# Designing an antibody Fv against Rpl7ae

The target is Rpl7ae from Enterocytozoonidae, possibly a single domain of it: MEQREILSEKKSAVLFKLIGEYHNSKNIKKGINETIKAIKDGSALCVVLANDSVPMCLTDSITLLCEQQGTSYVYVQSKDSLGKACKLPLDTISVAIVEKKNEDNTRLNKDFSEFL

The starting Fv is: VH: QVQLQESGPGLVKPSETLSLTCTVSGGSIFGPNVELGWIRQPPGKGLEWIGSINRYGSTTYNPSLKSRVTISVDTSKNQFSLKMNSMTAADTAVYYCARGLVGIMGGVPGRRLNFFDYWGQGTLVTVSS VL: QSALTQPPSVSGAPGQRVAISCTGSSAIIDDDNGVHWYQQLPRTAPKLLIYGNKKRRSGVPDRFSGSQSGTSASLVITGLQPEDEADYFCQSADDSDDTLVFGTGTKVTVL

Backbone model:
Amino acid sequence: MEQREILSEKKSAVLFKLIGEYHNSKNIKKGINETIKAIKDGSALCVVLANDSVPMCLTDSITLLCEQQGTSYVYVQSKDSLGKACKLPLDTISVAIVEKKNEDNTRLNKDFSEFL
Amino acid sequence: QVQLQESGPGLVKPSETLSLTCTVSGGSIFGPNVELGWIRQPPGKGLEWIGSINRYGSTTYNPSLKSRVTISVDTSKNQFSLKMNSMTAADTAVYYCARGLVGIMGGVPGRRLNFFDYWGQGTLVTVSS
Amino acid sequence: QSALTQPPSVSGAPGQRVAISCTGSSAIIDDDNGVHWYQQLPRTAPKLLIYGNKKRRSGVPDRFSGSQSGTSASLVITGLQPEDEADYFCQSADDSDDTLVFGTGTKVTVL
């Protein structure tokens, strides 16, 4: 079984701040179905997954799709923290950071590339 | 799954232009973290990166080849192409197209990733008079 | 000459451990540049094994592992098997000009 590499607490905090900004600019898709759609249509820049989500096969199917489509993904520790970052009242197990169609995404791509 | 296939001539005369096309199936070349590359390998020798292109048409090239290489992408056909001018016998090699990723897969923190996870089978291009 | 240097060959008996080094400058191998490893079986295309220094691609056996320290990276094969006989290449980026560099290649022979 492959061991998941979870973002450090420091990097997670930076990512959650970025997620809040991208939520305000409508560069976020939330939940499994929206994440899968964003991966398939090529708009997902990065997928953020909660490591404490169960059953694990839910996130495993997303990561397999990411590897096939060439979409970056990271794990954060807690679905509670991810939900809070997305301004949701409930836990969130997956979030996609997305490009907007027919708009300039150069800064979004640069910002996220530098975070990595 | 993702498959790449090179097509083009196997024989090129000296001073002529090589033109190769790579067709990608089983996956999109439109992903924001995808870079598409051309790599060559002279018979019995190592791998040499020629250049890469992303879905927006932004290119990077091996500086030793840059003056005579053009890489282009056709997103409507899920294809990308290599043109190399002024071919010589030293350019005889197997030419590979490859899909590369520049992002992060599974939380590899702080690493700049630029690797090729899917390769075509390669096509031998011989430069001979 | 390639900026990433590997030994031309290494060998081992079945079951043994072999290690392949990949050495470059700090512009090519450092904490921020990932080193990637490819296996090339005879007359086939390269196949990605390891990316980001140590991450195994899905389906790659546990006996393959990677590491990086300073300006050097290493691919280790434990429990060497006959099918591991191949050429192995490291690859990274050159930070000075954002280009990609492949190592000189190592032939692994299984005795």

The site on the target centres on a helix carrying Thr63, Leu64 and Glu67 to Gln69, the loop from Gly70 to Ser72, and the strand that follows with Tyr73 and Val74. Around these lie Glu2, Glu5, Leu45, Glu99 and Leu116.

Every structure and binding effect here is computed, and none has been measured. Numbering runs sequentially along each chain. Antibody residues are marked VH or VL, and unmarked residues are the target's. Each step is compared with the template, meaning the best design so far.

1. VH Gly31Asn with VH Leu113Arg gives a better predicted binder, which becomes the template. The starting Fv cannot be placed reliably on the target, but this one can. VH Asn31, in CDR-H1, hydrogen-bonds to the backbone of Gln69, while VH Arg113, in CDR-H3, finds no lasting partner. An amide is well suited to meeting exposed backbone at the end of a helix, although the gain cannot be assigned to either change alone.

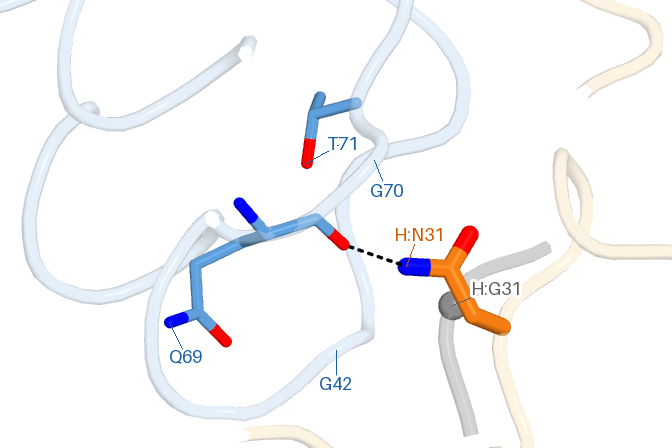
VH Gly31Asn beside Gly42, Gln69, Gly70 and Thr71, with the old side chain gray, the new one orange and target residues blue, as in all close-ups. These views use one predicted model apiece and draw its polar contacts as dashes; the description keeps to bonds found in a majority of the models.

2. VH Gly107Ile leaves the Fv about as likely to bind, by the model, and the template stays. The CDR-H3 glycine grazes Glu5, Leu7, Tyr73 and Val74. Isoleucine rests against Glu5, but VL Lys55 loses its salt bridge to that same glutamate, so the two effects may cancel.

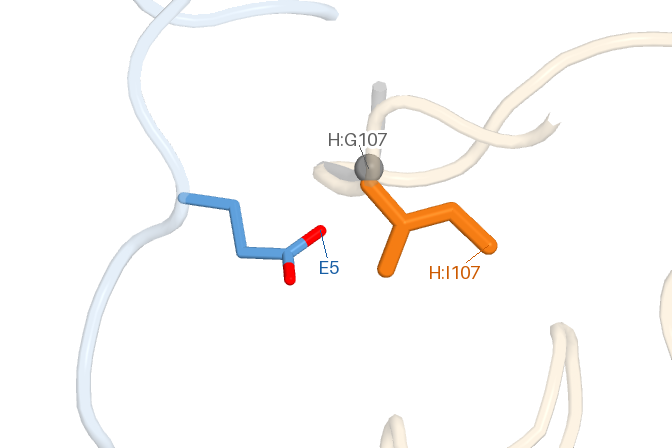
VH Gly107Ile next to Glu5.

3. VH Asn31Asp makes a far poorer predicted binder and is dropped. The asparagine bonds to the Gln69 backbone, whereas the aspartate variant has no dependable binding mode. The side chains are nearly the same size, which points to chemistry: aspartate cannot donate a hydrogen bond to a carbonyl, and its charge is probably unwelcome at a helix's C-terminal end.

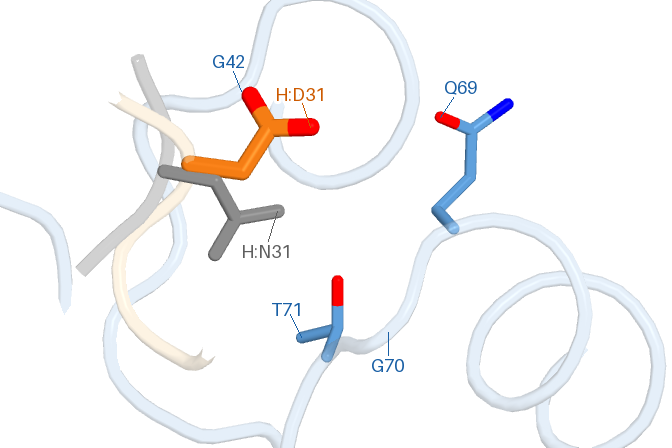
VH Asn31Asp with Gly42, Gln69, Gly70 and Thr71.

4. With VH Arg55Phe and VH Gly106Leu, the Fv is far less likely to bind, by the model. In the template, VH Arg55 of CDR-H2 forms a salt bridge with Glu99, and VH Gly106 of CDR-H3 pairs backbone to backbone with Tyr73. The variant no longer docks convincingly. Phenylalanine cannot replace the charge, and leucine may crowd the backbone pairing; either could be responsible, and neither is kept.

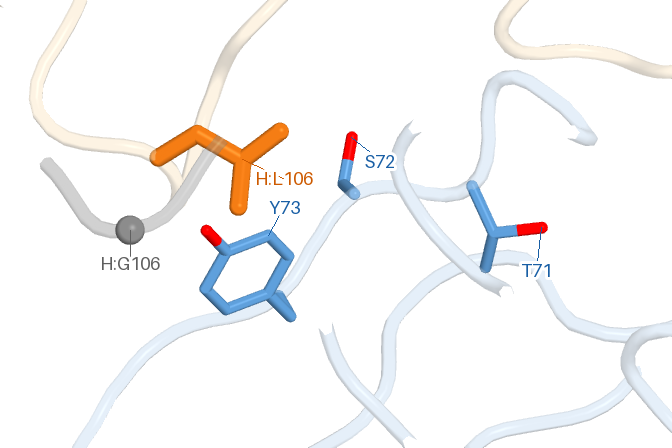
VH Gly106Leu near Thr71, Ser72 and Tyr73, with the variant laid onto the template's pose.

5. Combining VH Val108Ile with VL Ser58Asp yields a poorer predicted binder, so the template stands. Either residue at VH 108 only brushes Glu5. In CDR-L2, the serine lightly meets Leu64 and Glu67, while the aspartate holds no contact, perhaps repelled by Glu67. Elsewhere, VH Tyr56 gains a hydrogen bond to Glu99, and VL Lys55 gains salt bridges to Glu2 and Glu67. However, the bonds from VH Gly26 to Gln69, VH Arg99 to Glu67 and VH Gly106 to Tyr73 disappear. All of these involve backbone, and the new side-chain pairings apparently do not make up for them.

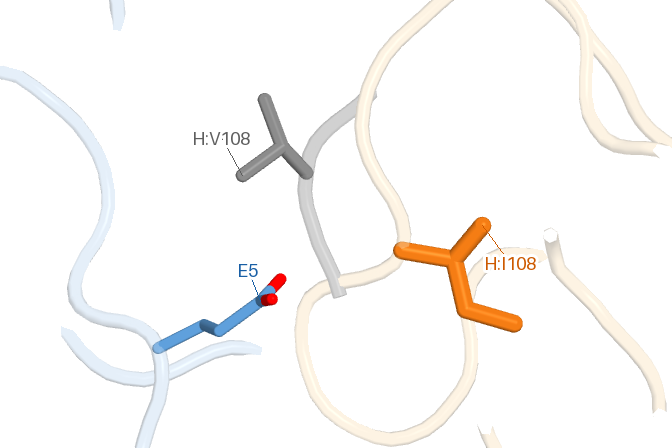
VH Val108Ile beside Glu5.

6. VH Asn33Tyr is less likely to bind, by the model, and is set aside. This CDR-H1 asparagine hydrogen-bonds to Ser72 and to the backbones of Leu45 and Gly70. With tyrosine, the placement of the Fv becomes uncertain. A long aromatic side chain probably cannot reproduce the close network of a small amide.

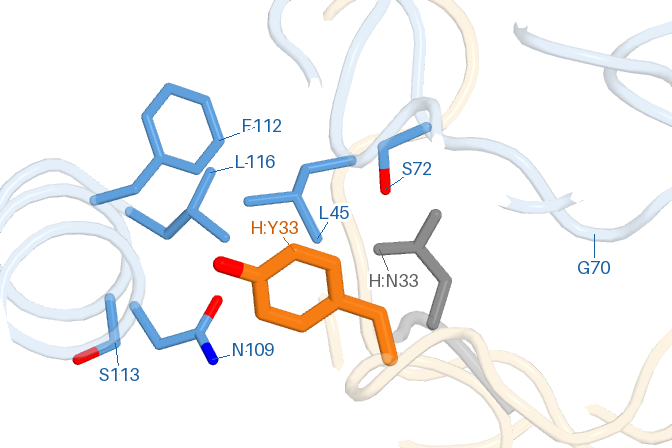
VH Asn33Tyr among Leu45, Gly70, Ser72 and neighbouring target residues.

7. VH Ile104Gln plus VL Lys54Gln is a poorer predicted binder and is not retained. The CDR-H3 isoleucine lies against Val74 and Leu116 while its backbone bonds to Ser72 and Tyr73. Glutamine there merely skims Ser72 and Tyr73. VL 54 gives up faint contacts with Glu2 and Glu5, and the salt bridge from VL Lys55 to Glu5 goes too. A polar group on a hydrophobic patch is a plausible cause, though the VL change may contribute.

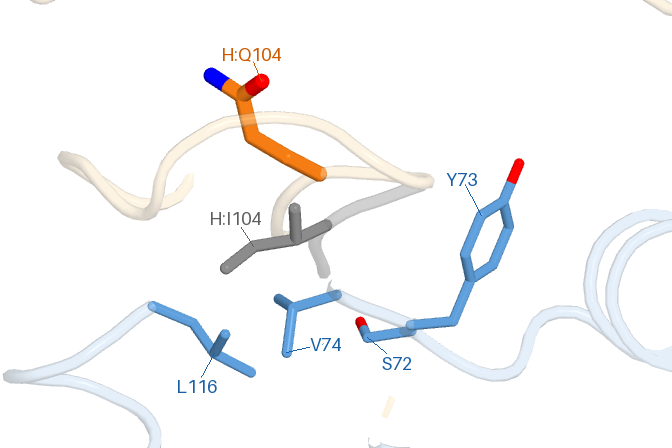
VH Ile104Gln with Ser72, Tyr73, Val74 and Leu116.

8. VH Leu101Glu and VH Tyr118Arg together leave the Fv far less likely to bind, by the model, and both are discarded. In the template's CDR-H3, the leucine covers Gly70 and the tyrosine just reaches Glu67 and Gln68. The variant has no trustworthy pose. Burying a carboxylate against glycine should be costly, but the paired change prevents a firm attribution.

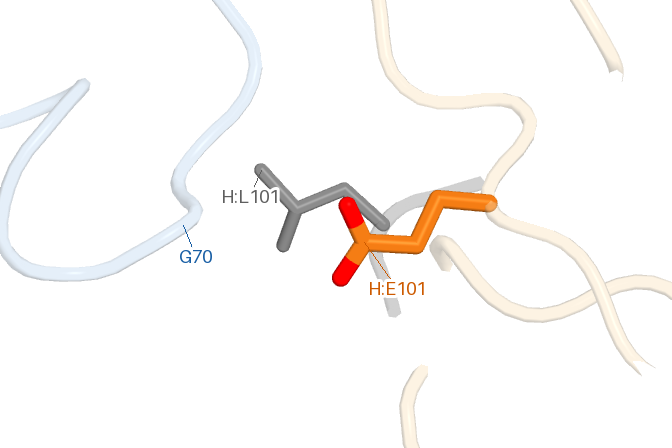
VH Leu101Glu next to Gly70.

9. A far poorer predicted binder results from VH Arg99His with VH Arg111Val, leaving the template unchanged. VH Arg99, at the base of CDR-H3, bonds to the backbones of Glu67, Gln68 and Gln69, whereas VH Arg111 only grazes Leu116. After the changes, no reliable complex emerges. Histidine probably lacks the reach and steady charge to cap that helix end, although it is not tested alone.

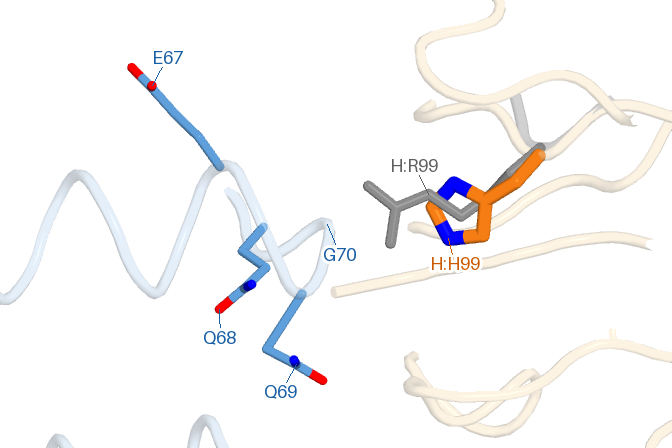
VH Arg99His near Glu67, Gln68, Gln69 and Gly70, with the variant laid onto the template's pose.

10. VH Pro109Ser is more likely to bind, by the model, and becomes the template. The proline nestles against Leu7, Phe115 and Leu116, yet the serine has no persistent contact, so local contacts do not explain the gain. Elsewhere, VH Gln1 gains a hydrogen bond to Gln68, and VH Asn33 and VH Ile104 settle against Ser72. Lost are the VH Asn33 bond to Gly70, the backbone pairing of VH Gly106 with Tyr73, and the VL Lys55 bridge to Glu5. Removing the proline ring may let CDR-H3 seat differently.

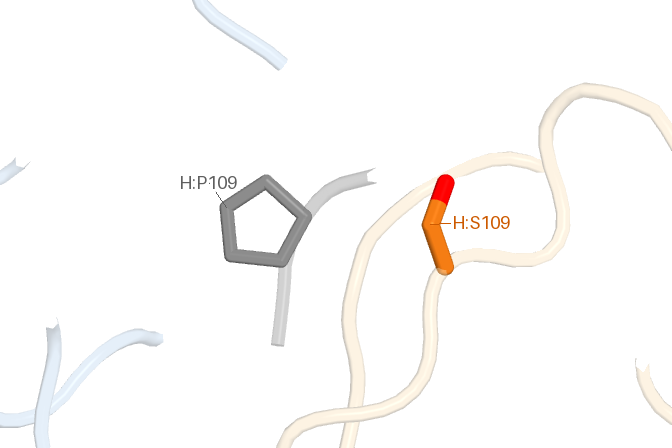
VH Pro109Ser, with the old binder laid onto the new pose and no target residue close enough to draw.

11. VH Tyr118His with VL Ser58Arg produces a better predicted binder, and both changes enter the template. The serine by now hydrogen-bonds to Glu67. Arginine turns that into a salt bridge, lays its stem along Leu64 and hydrogen-bonds to Thr63. VH 118 stays peripheral, keeping a faint contact with Glu67 and losing that with Gln68. The contacts suggest that the arginine matters more, but no variant separates the two.

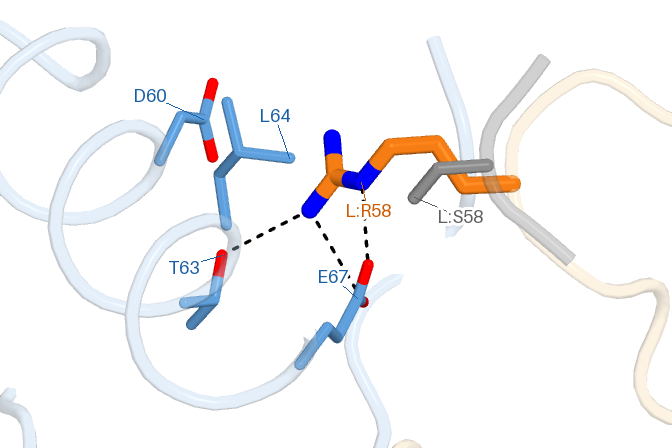
VL Ser58Arg alongside Asp60, Thr63, Leu64 and Glu67.

12. Introducing VH Glu35Ser and VH Met105Phe makes the Fv less likely to bind, by the model, and neither is adopted. VH 35 has no stable target contact in either form. The CDR-H3 methionine fits against Glu67, Gly70 and Tyr73, while phenylalanine leaves Glu67 and spreads over Gly70 to Tyr73. The bonds from VH Gly26 to Gln69 and from VH Asn31 to the Gly70 backbone are lost. The rigid ring may displace CDR-H1, though an indirect effect of VH 35 is also possible.

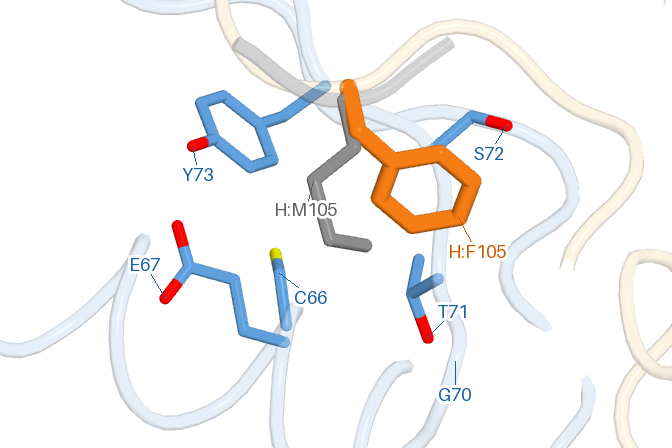
VH Met105Phe with Cys66, Glu67 and Gly70 to Tyr73.

13. VH Ile104Thr, on its own, is a poorer predicted binder, and the template holds. Threonine preserves the backbone bonds to Ser72 and Tyr73 but loses the packing against Val74 and Leu116. The bonds from VH Asn31 to Gly70 and VH Gly106 to Tyr73 also vanish. In line with the earlier glutamine variant, this suggests that the position needs hydrophobic bulk as well as a well-placed backbone.

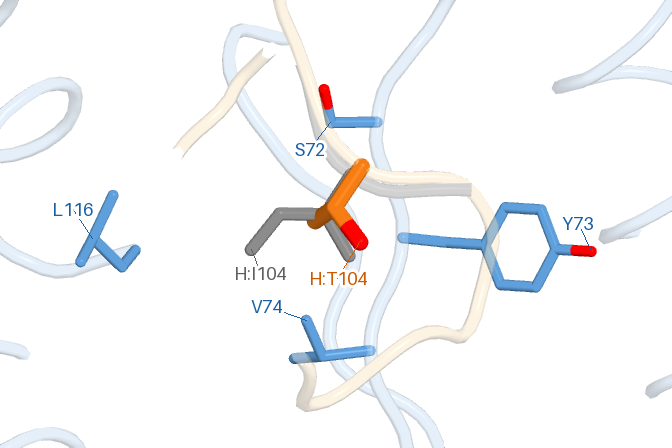
VH Ile104Thr with Ser72, Tyr73, Val74 and Leu116.

14. The pair VH Phe30Leu and VH Gly106Leu is less likely to bind, by the model, and is not carried forward. VH 30, in CDR-H1, loses only a glancing contact with Gly42. At VH 106, the glycine's backbone hydrogen bond to Tyr73 gives way to a light touch. VH Ile104 also loses its pairing with Tyr73, and VH Met105 leaves Glu67. Both variants carrying VH Leu106 fare worse, consistent with crowding, though neither isolates it.

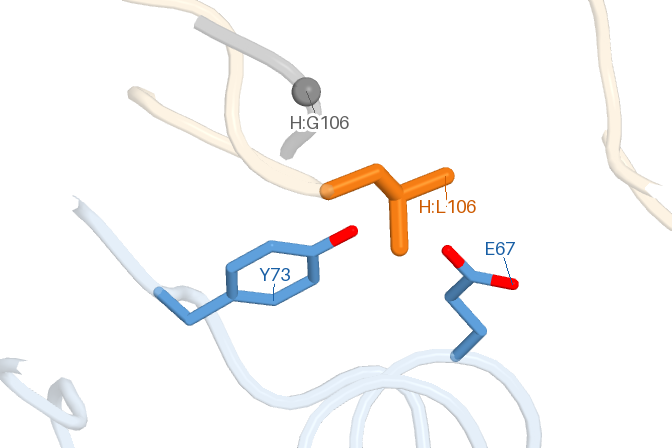
VH Gly106Leu near Glu67 and Tyr73.

The best design carries VH Gly31Asn, VH Pro109Ser, VH Leu113Arg, VH Tyr118His and VL Ser58Arg. It is a far better predicted binder than the start, with moderate confidence in its modelled interface.

Its sequence is: VH: QVQLQESGPGLVKPSETLSLTCTVSGGSIFNPNVELGWIRQPPGKGLEWIGSINRYGSTTYNPSLKSRVTISVDTSKNQFSLKMNSMTAADTAVYYCARGLVGIMGGVSGRRRNFFDHWGQGTLVTVSS VL: QSALTQPPSVSGAPGQRVAISCTGSSAIIDDDNGVHWYQQLPRTAPKLLIYGNKKRRRGVPDRFSGSQSGTSASLVITGLQPEDEADYFCQSADDSDDTLVFGTGTKVTVL

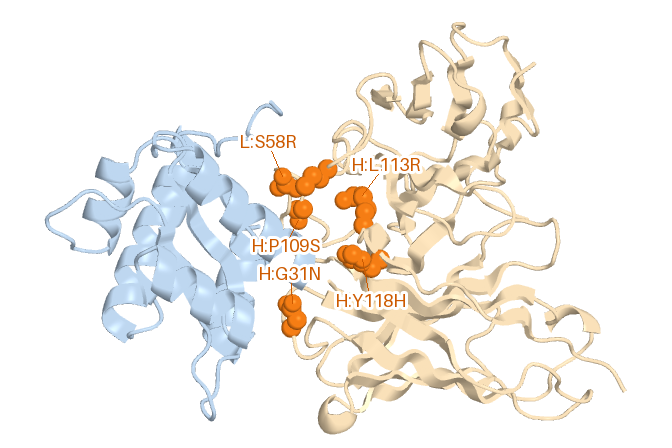
The final complex, with the target pale blue, the Fv pale orange and side chains that differ from the start as orange spheres.

The predictions favor a binder that reads the target's exposed backbone from Glu67 to Tyr73. Small amides suit VH 31 and VH 33, the first bonding to Gln69 and Gly70 and the second to Leu45 and Ser72. Arginine at VH 99 caps the helix end, and the VH Gly26 backbone meets Gln69. CDR-H3 supplies the hydrophobic centre: leucine at VH 101 over Gly70, isoleucine at VH 104 against Val74 and Leu116, and flexible methionine at VH 105, with glycine at VH 106 allowing a close approach to Tyr73. On the flanks, arginines at VH 55 and VL 58 answer Glu99 and Glu67, and serine is preferred to proline at VH 109.

The clearest things to avoid, by the model, are an acid at VH 31, a large ring at VH 33 and a polar side chain at VH 104. Paired changes warn more tentatively against acids at VH 101 or VL 58, added bulk at VH 105 or VH 106, and removing the arginines at VH 55 or VH 99.